The target is a C-type lysozyme inhibitor domain-containing protein from Rhodobacterales.

Target sequence: MRVLAGSAAALCLLAAEPAAAKDWQSARYACERGVEIPVVYVNGVEPAIAILSVEGALVTLEVERSGSGARYGWPSDGSHYIWWSKGDTAQLFWRDGATGEETVIYSDCKEKQG

Starting antibody Fv, with each chain numbered sequentially: VH: EVQLVESGAEVKKPGSSVKVSCKASGDTSSISFFSWVRQAPGQGLEWMGGILPVFGTANYAQKFQGRVTITADESTSTAYMELSSLRSEDTAVYYCARVSVKEGIVKDFHVAMDVWGQGTTVTVSS VL: QSALTQPASVSGSLGQSVTISCTGSSSNIGGGKYVSWYQQHPGKAPNLMIYDTNRHSGVSNRFSGSKSGNTASLTISGLQAEDEADYYCSSSASPFTAVFGGGTKLTVL

Structure prediction before any mutation:
Amino acid sequence: MRVLAGSAAALCLLAAEPAAAKDWQSARYACERGVEIPVVYVNGVEPAIAILSVEGALVTLEVERSGSGARYGWPSDGSHYIWWSKGDTAQLFWRDGATGEETVIYSDCKEKQG
Amino acid sequence: EVQLVESGAEVKKPGSSVKVSCKASGDTSSISFFSWVRQAPGQGLEWMGGILPVFGTANYAQKFQGRVTITADESTSTAYMELSSLRSEDTAVYYCARVSVKEGIVKDFHVAMDVWGQGTTVTVSS
Amino acid sequence: QSALTQPASVSGSLGQSVTISCTGSSSNIGGGKYVSWYQQHPGKAPNLMIYDTNRHSGVSNRFSGSKSGNTASLTISGLQAEDEADYYCSSSASPFTAVFGGGTKLTVL
């Protein structure tokens, strides 16, 4: 019923199994004032998301259109963070829901090499 | 499909600690948040805390802050919950559960536990 | 975080509909946070039935979830014997946390 060269199938199972591909990657950024922001980029979902740890809170953001780099925000009228990465650098902004104004929180975040 | 298998039942004395493991198998390529939930005999479900393994830090329910430590080992796809200073009231079934980011279940910070371990019975008696 | 309140028990006859309520506060359900519902048979792990207002994969369309104001509701139509179980709601007021309601025992008459 099975391929019995099934002892051969057992031998095939003893060979290296292909590793499951991850749909995410992580990075840690060093920002102003000694702050570290860990980030996970999740590309296996639509839209792609970034999960950040900011001031002790986990924050989930969705990728948005941008002219350069990767910009992550939230698709609502409310206030939320904006994470904007470009190469090994990134910035964190706060978007005010009432005014639409984006205020920089950290302007100089650098990806730590690990 | 993901499966969660927990470590075996434990009998402990008051004042000791217990560490329960939860090994994920199957398709573990998606990032996941792991939760620990307990249920004392005849009682309801009680969320204890959870961890996003890639960050290595955990969130805890206030009731358990200071007594519970939740950790994870990405290389083995295993989460751990350690409860210290055990009391008879800690006699319960301890479940691990998974929240998948991929299915949109966790959007907007929602924690919906879509895969559950079989439960680990911990009995605390003198 | 606020407690979630469920009735201790509800009952219904085969083929009828029942509704189980879960009342929270403006910091969770009333603040627009998602609610999930779990079914637990005796001696078994809970199973996710509803996340917010969506049925989890494989869950019968006899189960539906709704929410309004501070209250979420689980409605089970066409009651069957196997629906006899404990039902828990869950929500949270802060990211990546959860709290459960006290649970509701459903008896099918």
């Amino acid at each position: 019923m099975r391929v019995l060269a099934g002892s051969a199938a057992a031998l095939c199972l003893l060979a290296a199994e292909p590793a499951a591909a991850k749909d995410w990657q992580s990075a840690r950024y060093a920002c102003e004032r000694g702050v570290e922001i860990p980030v996970v980029y999740v590309n296996g979902v639509e839209p792609a998301i970034a999960i950040l740890s900011v001031e002790g809170a986990l924050v989930t953001l969705e990728v948005e259109r941008s002219g350069s780099g990767a910009r992550y925000g939230w698709p609502s009228d409310g206030s939320h963070y904006i994470w904007w990465s470009k190469g090994d650098t990134a910035q964190l902004f706060w978007r005010d829901g009432a005014t639409g104004e984006e205020t920089v929180i950290y302007s100089d975040c650098k990806e730590k090499q690990g | 499909e993901v499966q969660l298998v927990e470590s075996g039942a434990e009998v402990k004395k008051p004042g000791s600690s217990v560490k329960v493991s939860c090994k994920a198998s199957g398709d573990t390529s998606s990032i996941s948040f792991f939760s620990w939930v307990r249920q004392a005999p005849g009682q309801g479900l009680e969320w204890m805390g959870g961890i996003l393994p890639v960050f290595g830090t955990a969130n805890y329910a206030q009731k358990f802050q200071g007594r519970v430590t939740i950790t994870a080992d990405e290389s083995t796809s295993t989460a751990y919950m350690e409860l210290s200073s055990l009391r008879s009231e800690d006699t319960a079934v301890y479940y691990c559960a998974r929240v998948s980011v991929k299915e949109g279940i966790v959007k907007d910070f929602h924690v919906a536990m879509d895969v559950w371990g079989q439960g680990t019975t911990v009995t605390v008696s003198s | 975080q606020s407690a979630l309140t469920q009735p201790a028990s509800v009952s219904g006859s085969l083929g009828q509909s029942v509704t189980i309520s879960c009342t929270g506060s403006s910091s969770n359900i009333g603040g627009g946070k998602y609610v999930s519902w779990y079914q637990q048979h005796p001696g078994k792990a809970p199973n996710l039935m509803i996340y917010d207002t969506n049925r989890h994969s494989g869950v019968s369309n006899r189960f539906s979830g709704s929410k309004s104001g501070n209250t979420a509701s689980l409605t089970i139509s066409g009651l069957q014997a196997e629906d006899e179980a404990d039902y828990y709601c869950s929500s949270s007021a802060s990211p990546f946390t959860a709290v459960f309601g006290g649970g509701t025992k459903l008896t099918v008459l």

Nothing here is measured: every structure and every effect on binding is a model's prediction.

The first mutant is heavy K102P/E103N. Heavy K102 only grazes target D23, G44 and V45, and heavy E103 has no consistent contact. In the model, this looks like a better binder than the starting design, and it becomes the parent. The proline has no regular partner, but heavy N103 hydrogen-bonds to the backbone of target E46. Heavy V101 now meets target V45 and I49, and the heavy I31 backbone bonds to target D23. Removing a negative charge near a glutamate may help, though neither replacement is tested alone.

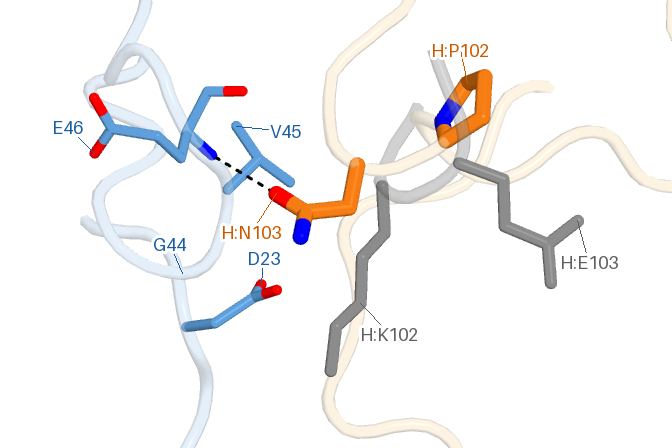
Heavy K102P/E103N near target D23, G44, V45 and E46, with old side chains gray, new ones orange and target residues blue. Each close-up shows one of several predicted models, with close polar atoms joined by dashes; the text follows the consensus of the predictions, so the two can differ.

Next comes heavy F55M/V101P. Heavy F55 lies on a hydrophobic strand surface formed by target P38, V39, V40, I51 and L58, while heavy V101 touches target V45 and I49. Predicted affinity is about the same, so the parent stays. Methionine covers much the same patch, and heavy T57 gains target S53 and L58, but proline gives up the valine's contacts and the hydrogen bonds from heavy I31 and N103 disappear. Gains and losses may cancel.

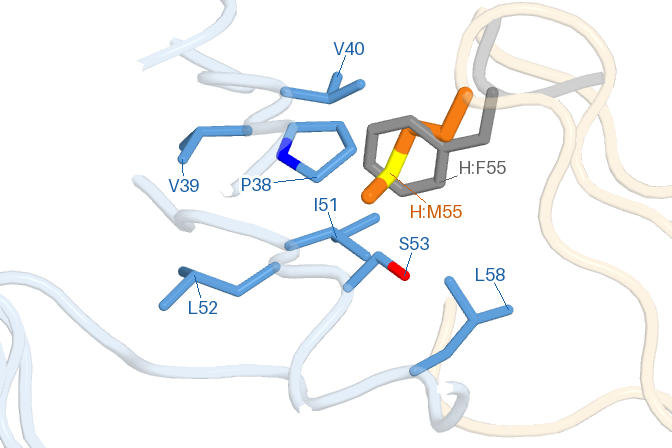
Heavy F55M among target P38, V40, I51, L52, S53 and L58.

Heavy S29F replaces a serine that rests against target A20 and pairs backbone to backbone with target D23. This one is dropped, as it is predicted to bind worse. Phenylalanine finds no lasting partner, heavy I31 loses target D23 and V42, and heavy E74 loses target W24. The large ring probably shifts this edge of the interface.

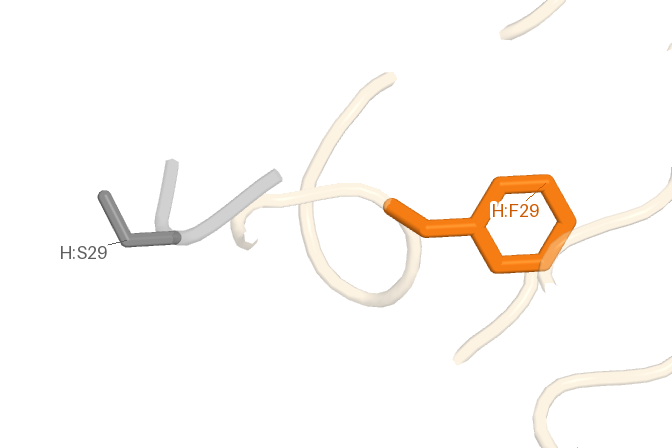
Heavy S29F, with the parent laid onto the mutant's pose and no target residue near enough to draw.

In heavy N103L/K107V, the outgoing asparagine bonds to the target E46 backbone and the lysine lies against target W74. The mutant loses to the parent on computed affinity. Valine keeps the tryptophan contact and leucine reaches target V45, but heavy V101 parts from target I49, among other losses. A leucine side chain cannot hydrogen-bond, which is a plausible cost.

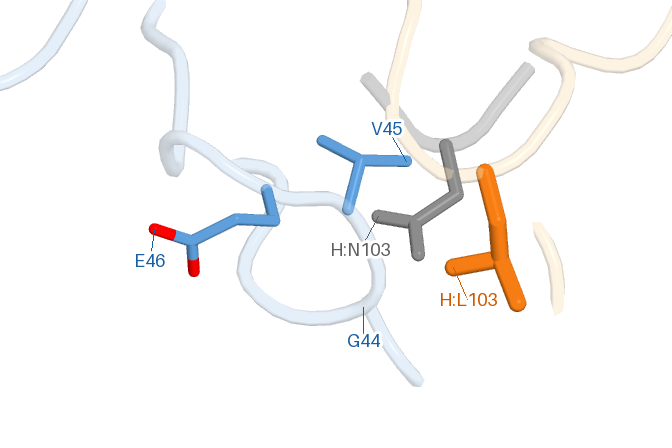
Heavy N103L beside target G44, V45 and E46.

Heavy F55L changes only the CDR-H2 ring that covers target P38, V39, V40, I51 and L58. In the prediction it looks like a far better binder, and it becomes the parent. Leucine keeps most of the patch, exchanging target L58 for L52. Heavy T57 now hydrogen-bonds to target S53 and touches L58, although heavy S29 and I31 lose their bonds to target D23. Since heavy T57 gains the same contacts in the methionine mutant without net benefit, the fit of leucine's compact, branched shape is probably important.

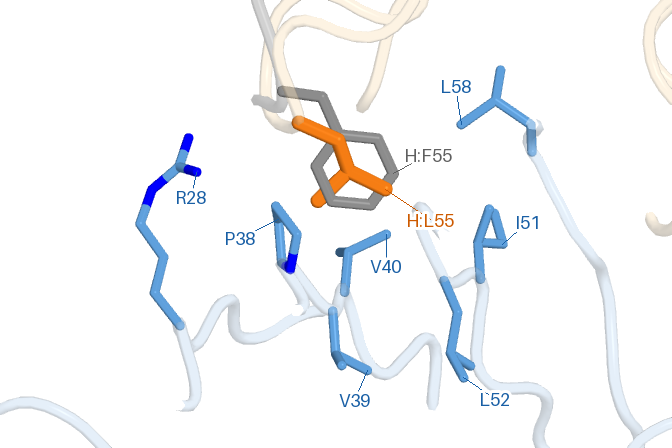
Heavy F55L with target R28, P38, V39, V40, I51, L52 and L58.

Heavy L55Y puts tyrosine where leucine meets target P38, V39, V40, I51 and L52. Predicted affinity is far lower, and leucine stays. The model cannot place this mutant reliably, so there are no new contacts to interpret. A bulky ring with a polar hydroxyl may fit the nonpolar patch poorly.

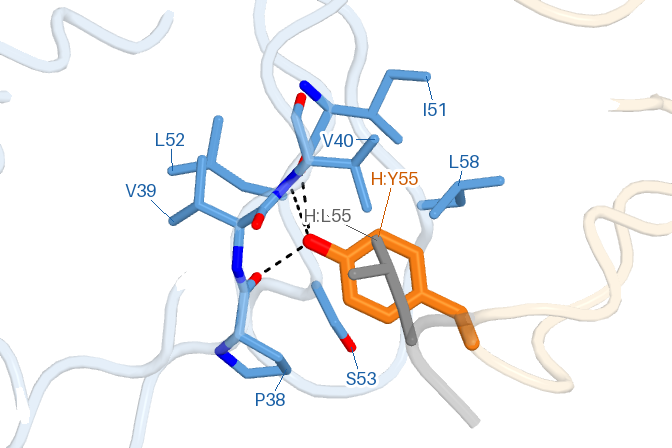
Heavy L55Y with target P38, V39, V40, I51 and L52.

Heavy L55W tries tryptophan in place of the same leucine, on the same hydrophobic patch. It is discarded, with binding predicted to be far worse. Again the position on the target is uncertain. Taken with phenylalanine and tyrosine, the result suggests that this site prefers a modest aliphatic side chain to an aromatic one.

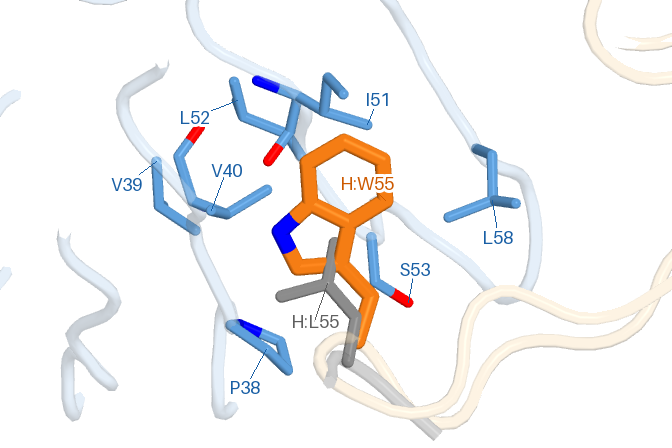
Heavy L55W laid onto the parent's pose, near target P38, V39, V40, I51 and L52.

Heavy V99G/P102K/V106I alters CDR-H3. Of the outgoing residues, only heavy V106 holds a regular contact, with target V45. The mutant ties with the parent on predicted affinity and is not kept. Lysine touches target V45 and forms a salt bridge with D23, while glycine and isoleucine engage nothing consistently. An exposed salt bridge often yields little because water already solvates both charges, and the other replacements could also mask a gain.

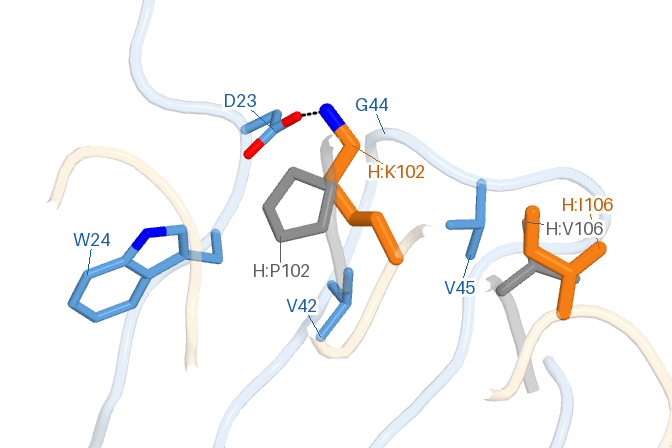
Heavy P102K/V106I near target D23, W24, V42, G44 and V45.

Heavy P102K/A112G changes residues that have no persistent target contact in the parent. As modelled, it looks like neither a better nor a worse binder, and the parent is retained. Lysine again reaches target D23, glycine stays unengaged, and heavy V101 picks up target V42. Added contacts need not mean a better design.

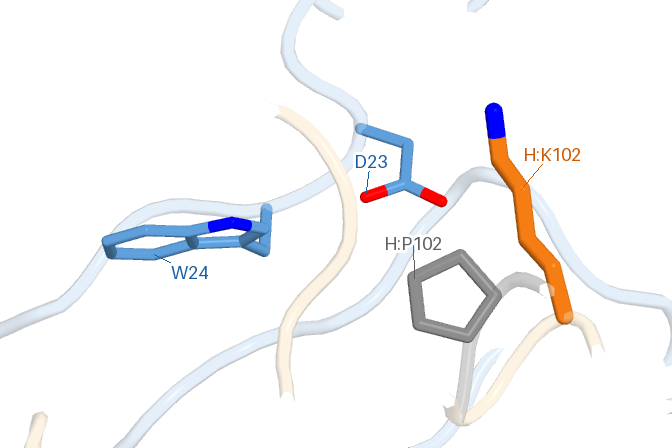
Heavy P102K beside target D23 and W24.

Now consider heavy T57Y/N59D with light F96M. Heavy T57 hydrogen-bonds to target S53 and touches A57 and L58, heavy N59 skims target G56 to L58, and light F96 rests on target I51 and L58. Computed affinity is far lower, so none is kept. Tyrosine and methionine retain only target L58, aspartate makes no regular contact, and heavy L52 and L55 lose target I51 and L52, respectively. Disruption around CDR-H2 likely outweighs new contacts with target V42 and W74, but no single replacement can be blamed.

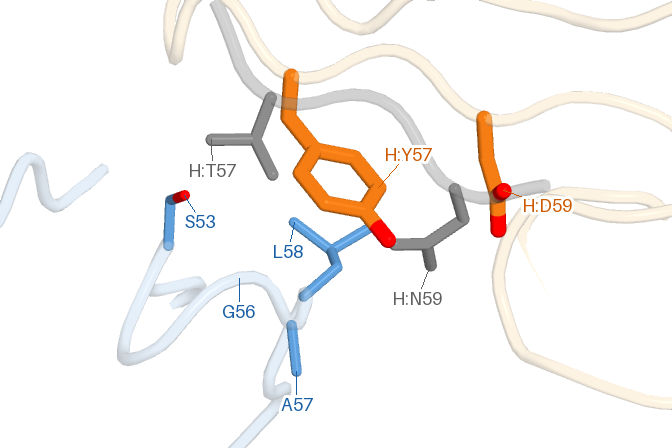
Heavy T57Y/N59D with target S53, G56, A57 and L58.

Heavy L52V/T57V shortens a leucine that touches target I51 and L58, and removes the threonine hydroxyl beside target S53. This mutant is dropped, being expected to bind far worse. Both valines reach only target L58, and heavy L55 loses target L52, despite gains in CDR-H1. Valine is close to threonine in shape, so the lost hydrogen bond is one suspect. The shorter reach at heavy 52 is another.

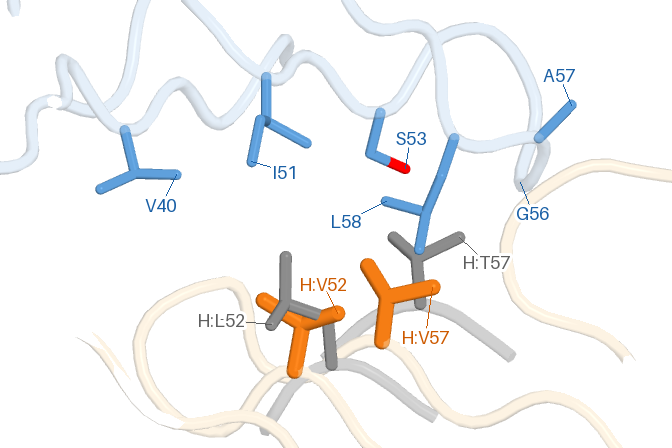
Heavy L52V/T57V with target V40, I51, S53 and L58.

In heavy F33Y/V101I/K107V, the old phenylalanine contacts target L58, the valine has no settled partner, and the lysine only brushes target T60 and E62. The mutant wins on predicted affinity and becomes the parent with all three replacements. Tyrosine keeps target L58, isoleucine grazes target I51, and the new valine grazes target W74. These small contact changes do not explain the gain, and no replacement is isolated.

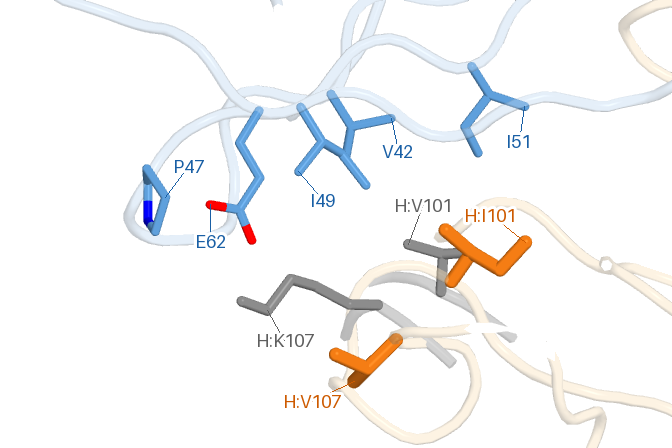
Heavy V101I/K107V near target V42, P47, I49, I51 and E62.

Heavy S30G/N59Y changes the rim, where serine lightly touches target W24 and asparagine skims target G56 and L58. The model makes this look like a far worse binder, and it is set aside. No trustworthy pose emerges. Tyrosine may crowd the interface, or glycine may loosen CDR-H1, but both ideas are conjecture.

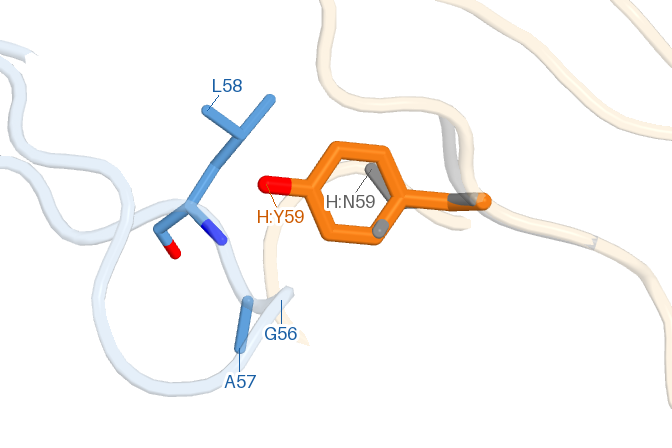
Heavy N59Y laid onto the parent's pose, beside target G56, A57 and L58.

The next mutant combines heavy V54Y/P102T with light F96Y. In this parent, heavy V54 sits against target W24 and V40, heavy P102 against target V42 and V45, and light F96 against target I51 and L58. Predicted affinity is far lower, and the parent stands. Heavy Y54 keeps only target W24, heavy T102 merely brushes target V45, and light Y96 loses target I51 while hydrogen-bonding to T60. Each position gives up hydrophobic contact, which the new bond probably cannot repay.

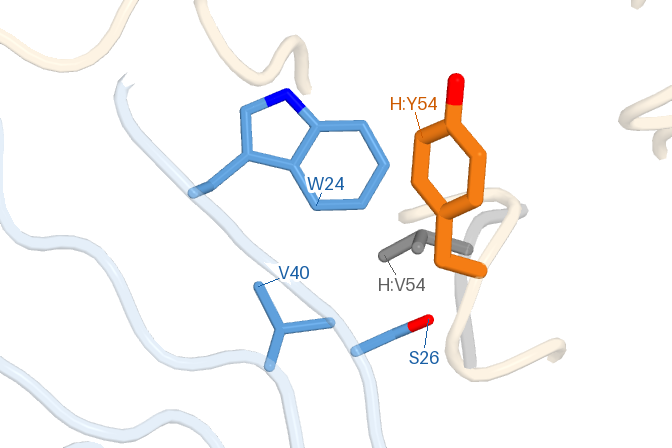
Heavy V54Y with target W24, S26 and V40.

Heavy N59V on its own replaces the asparagine at the fringe of target G56 and L58. The prediction is no real gain or loss, so the parent stays. Valine settles against target L58. This position seems to accept a small nonpolar group without rewarding it.

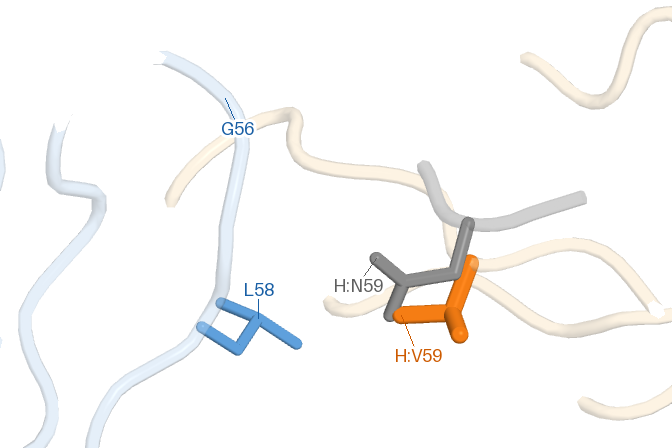
Heavy N59V beside target G56 and L58.

Heavy S29P/N59S changes that same asparagine and a serine whose backbone now hydrogen-bonds to target W24. The mutant ties on modelled affinity and is not carried forward. Proline loses the bond, the new serine just reaches target L58, and heavy V106 gains target I49. The backbone bond may be dispensable, or offset by the new contact.

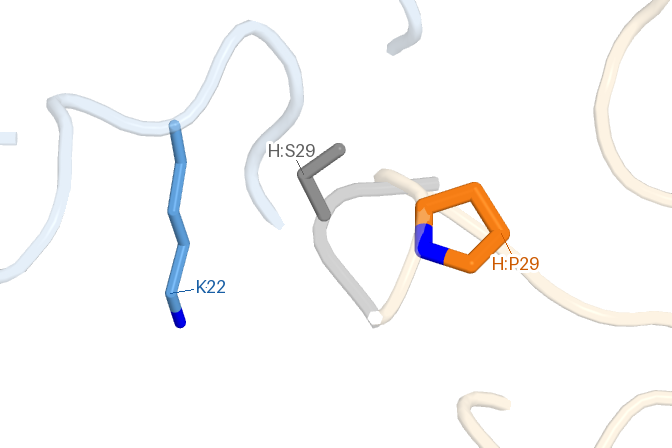
Heavy S29P near target K22.

The best design overall is heavy F33Y/F55L/V101I/K102P/E103N/K107V, with the light chain unchanged. It is predicted to bind far better than the starting design, and its interface is modelled with confidence.

Final sequence: VH: EVQLVESGAEVKKPGSSVKVSCKASGDTSSISYFSWVRQAPGQGLEWMGGILPVLGTANYAQKFQGRVTITADESTSTAYMELSSLRSEDTAVYYCARVSIPNGIVVDFHVAMDVWGQGTTVTVSS VL: QSALTQPASVSGSLGQSVTISCTGSSSNIGGGKYVSWYQQHPGKAPNLMIYDTNRHSGVSNRFSGSKSGNTASLTISGLQAEDEADYYCSSSASPFTAVFGGGTKLTVL

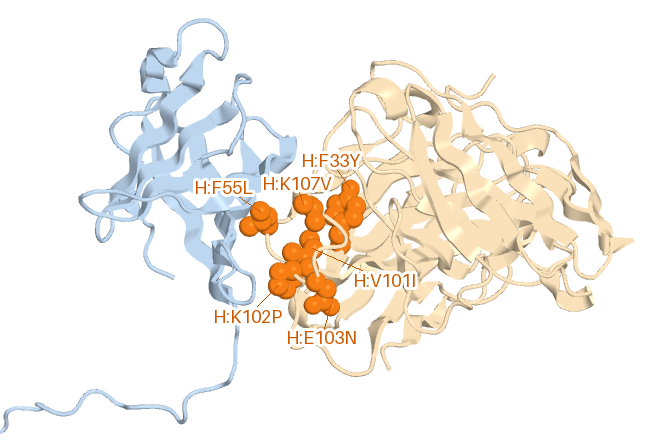
The whole final complex, with the target pale blue, the binder pale orange and side chains that differ from the start as orange spheres.

The predictions favor a close fit between CDR-H2 and the target's hydrophobic strands. The clearest preference is leucine at heavy 55, which lies on target P38, V39, V40, I51 and L52 while its backbone bonds to target R28. Combined replacements suggest keeping a small hydrogen-bonding threonine at heavy 57 for target S53, leucine at heavy 52 and phenylalanine at light 96 for target I51 and L58, and valine at heavy 54 for target W24 and V40.

Around this core, heavy I31 also covers target W24 and V40, heavy Y33 meets target L58, and heavy P102 meets target V42 and V45. A neutral polar residue appears suitable at heavy 103, although it is never tested alone. There is some latitude for lysine at heavy 102 and for small side chains at heavy 29 and 59.

The predictions disfavor aromatic rings at heavy 55 and phenylalanine at heavy 29. Less directly, they warn against tyrosine at heavy 54, 57 or 59, and against trading hydrophobic contact in the core for extra contacts at the rim.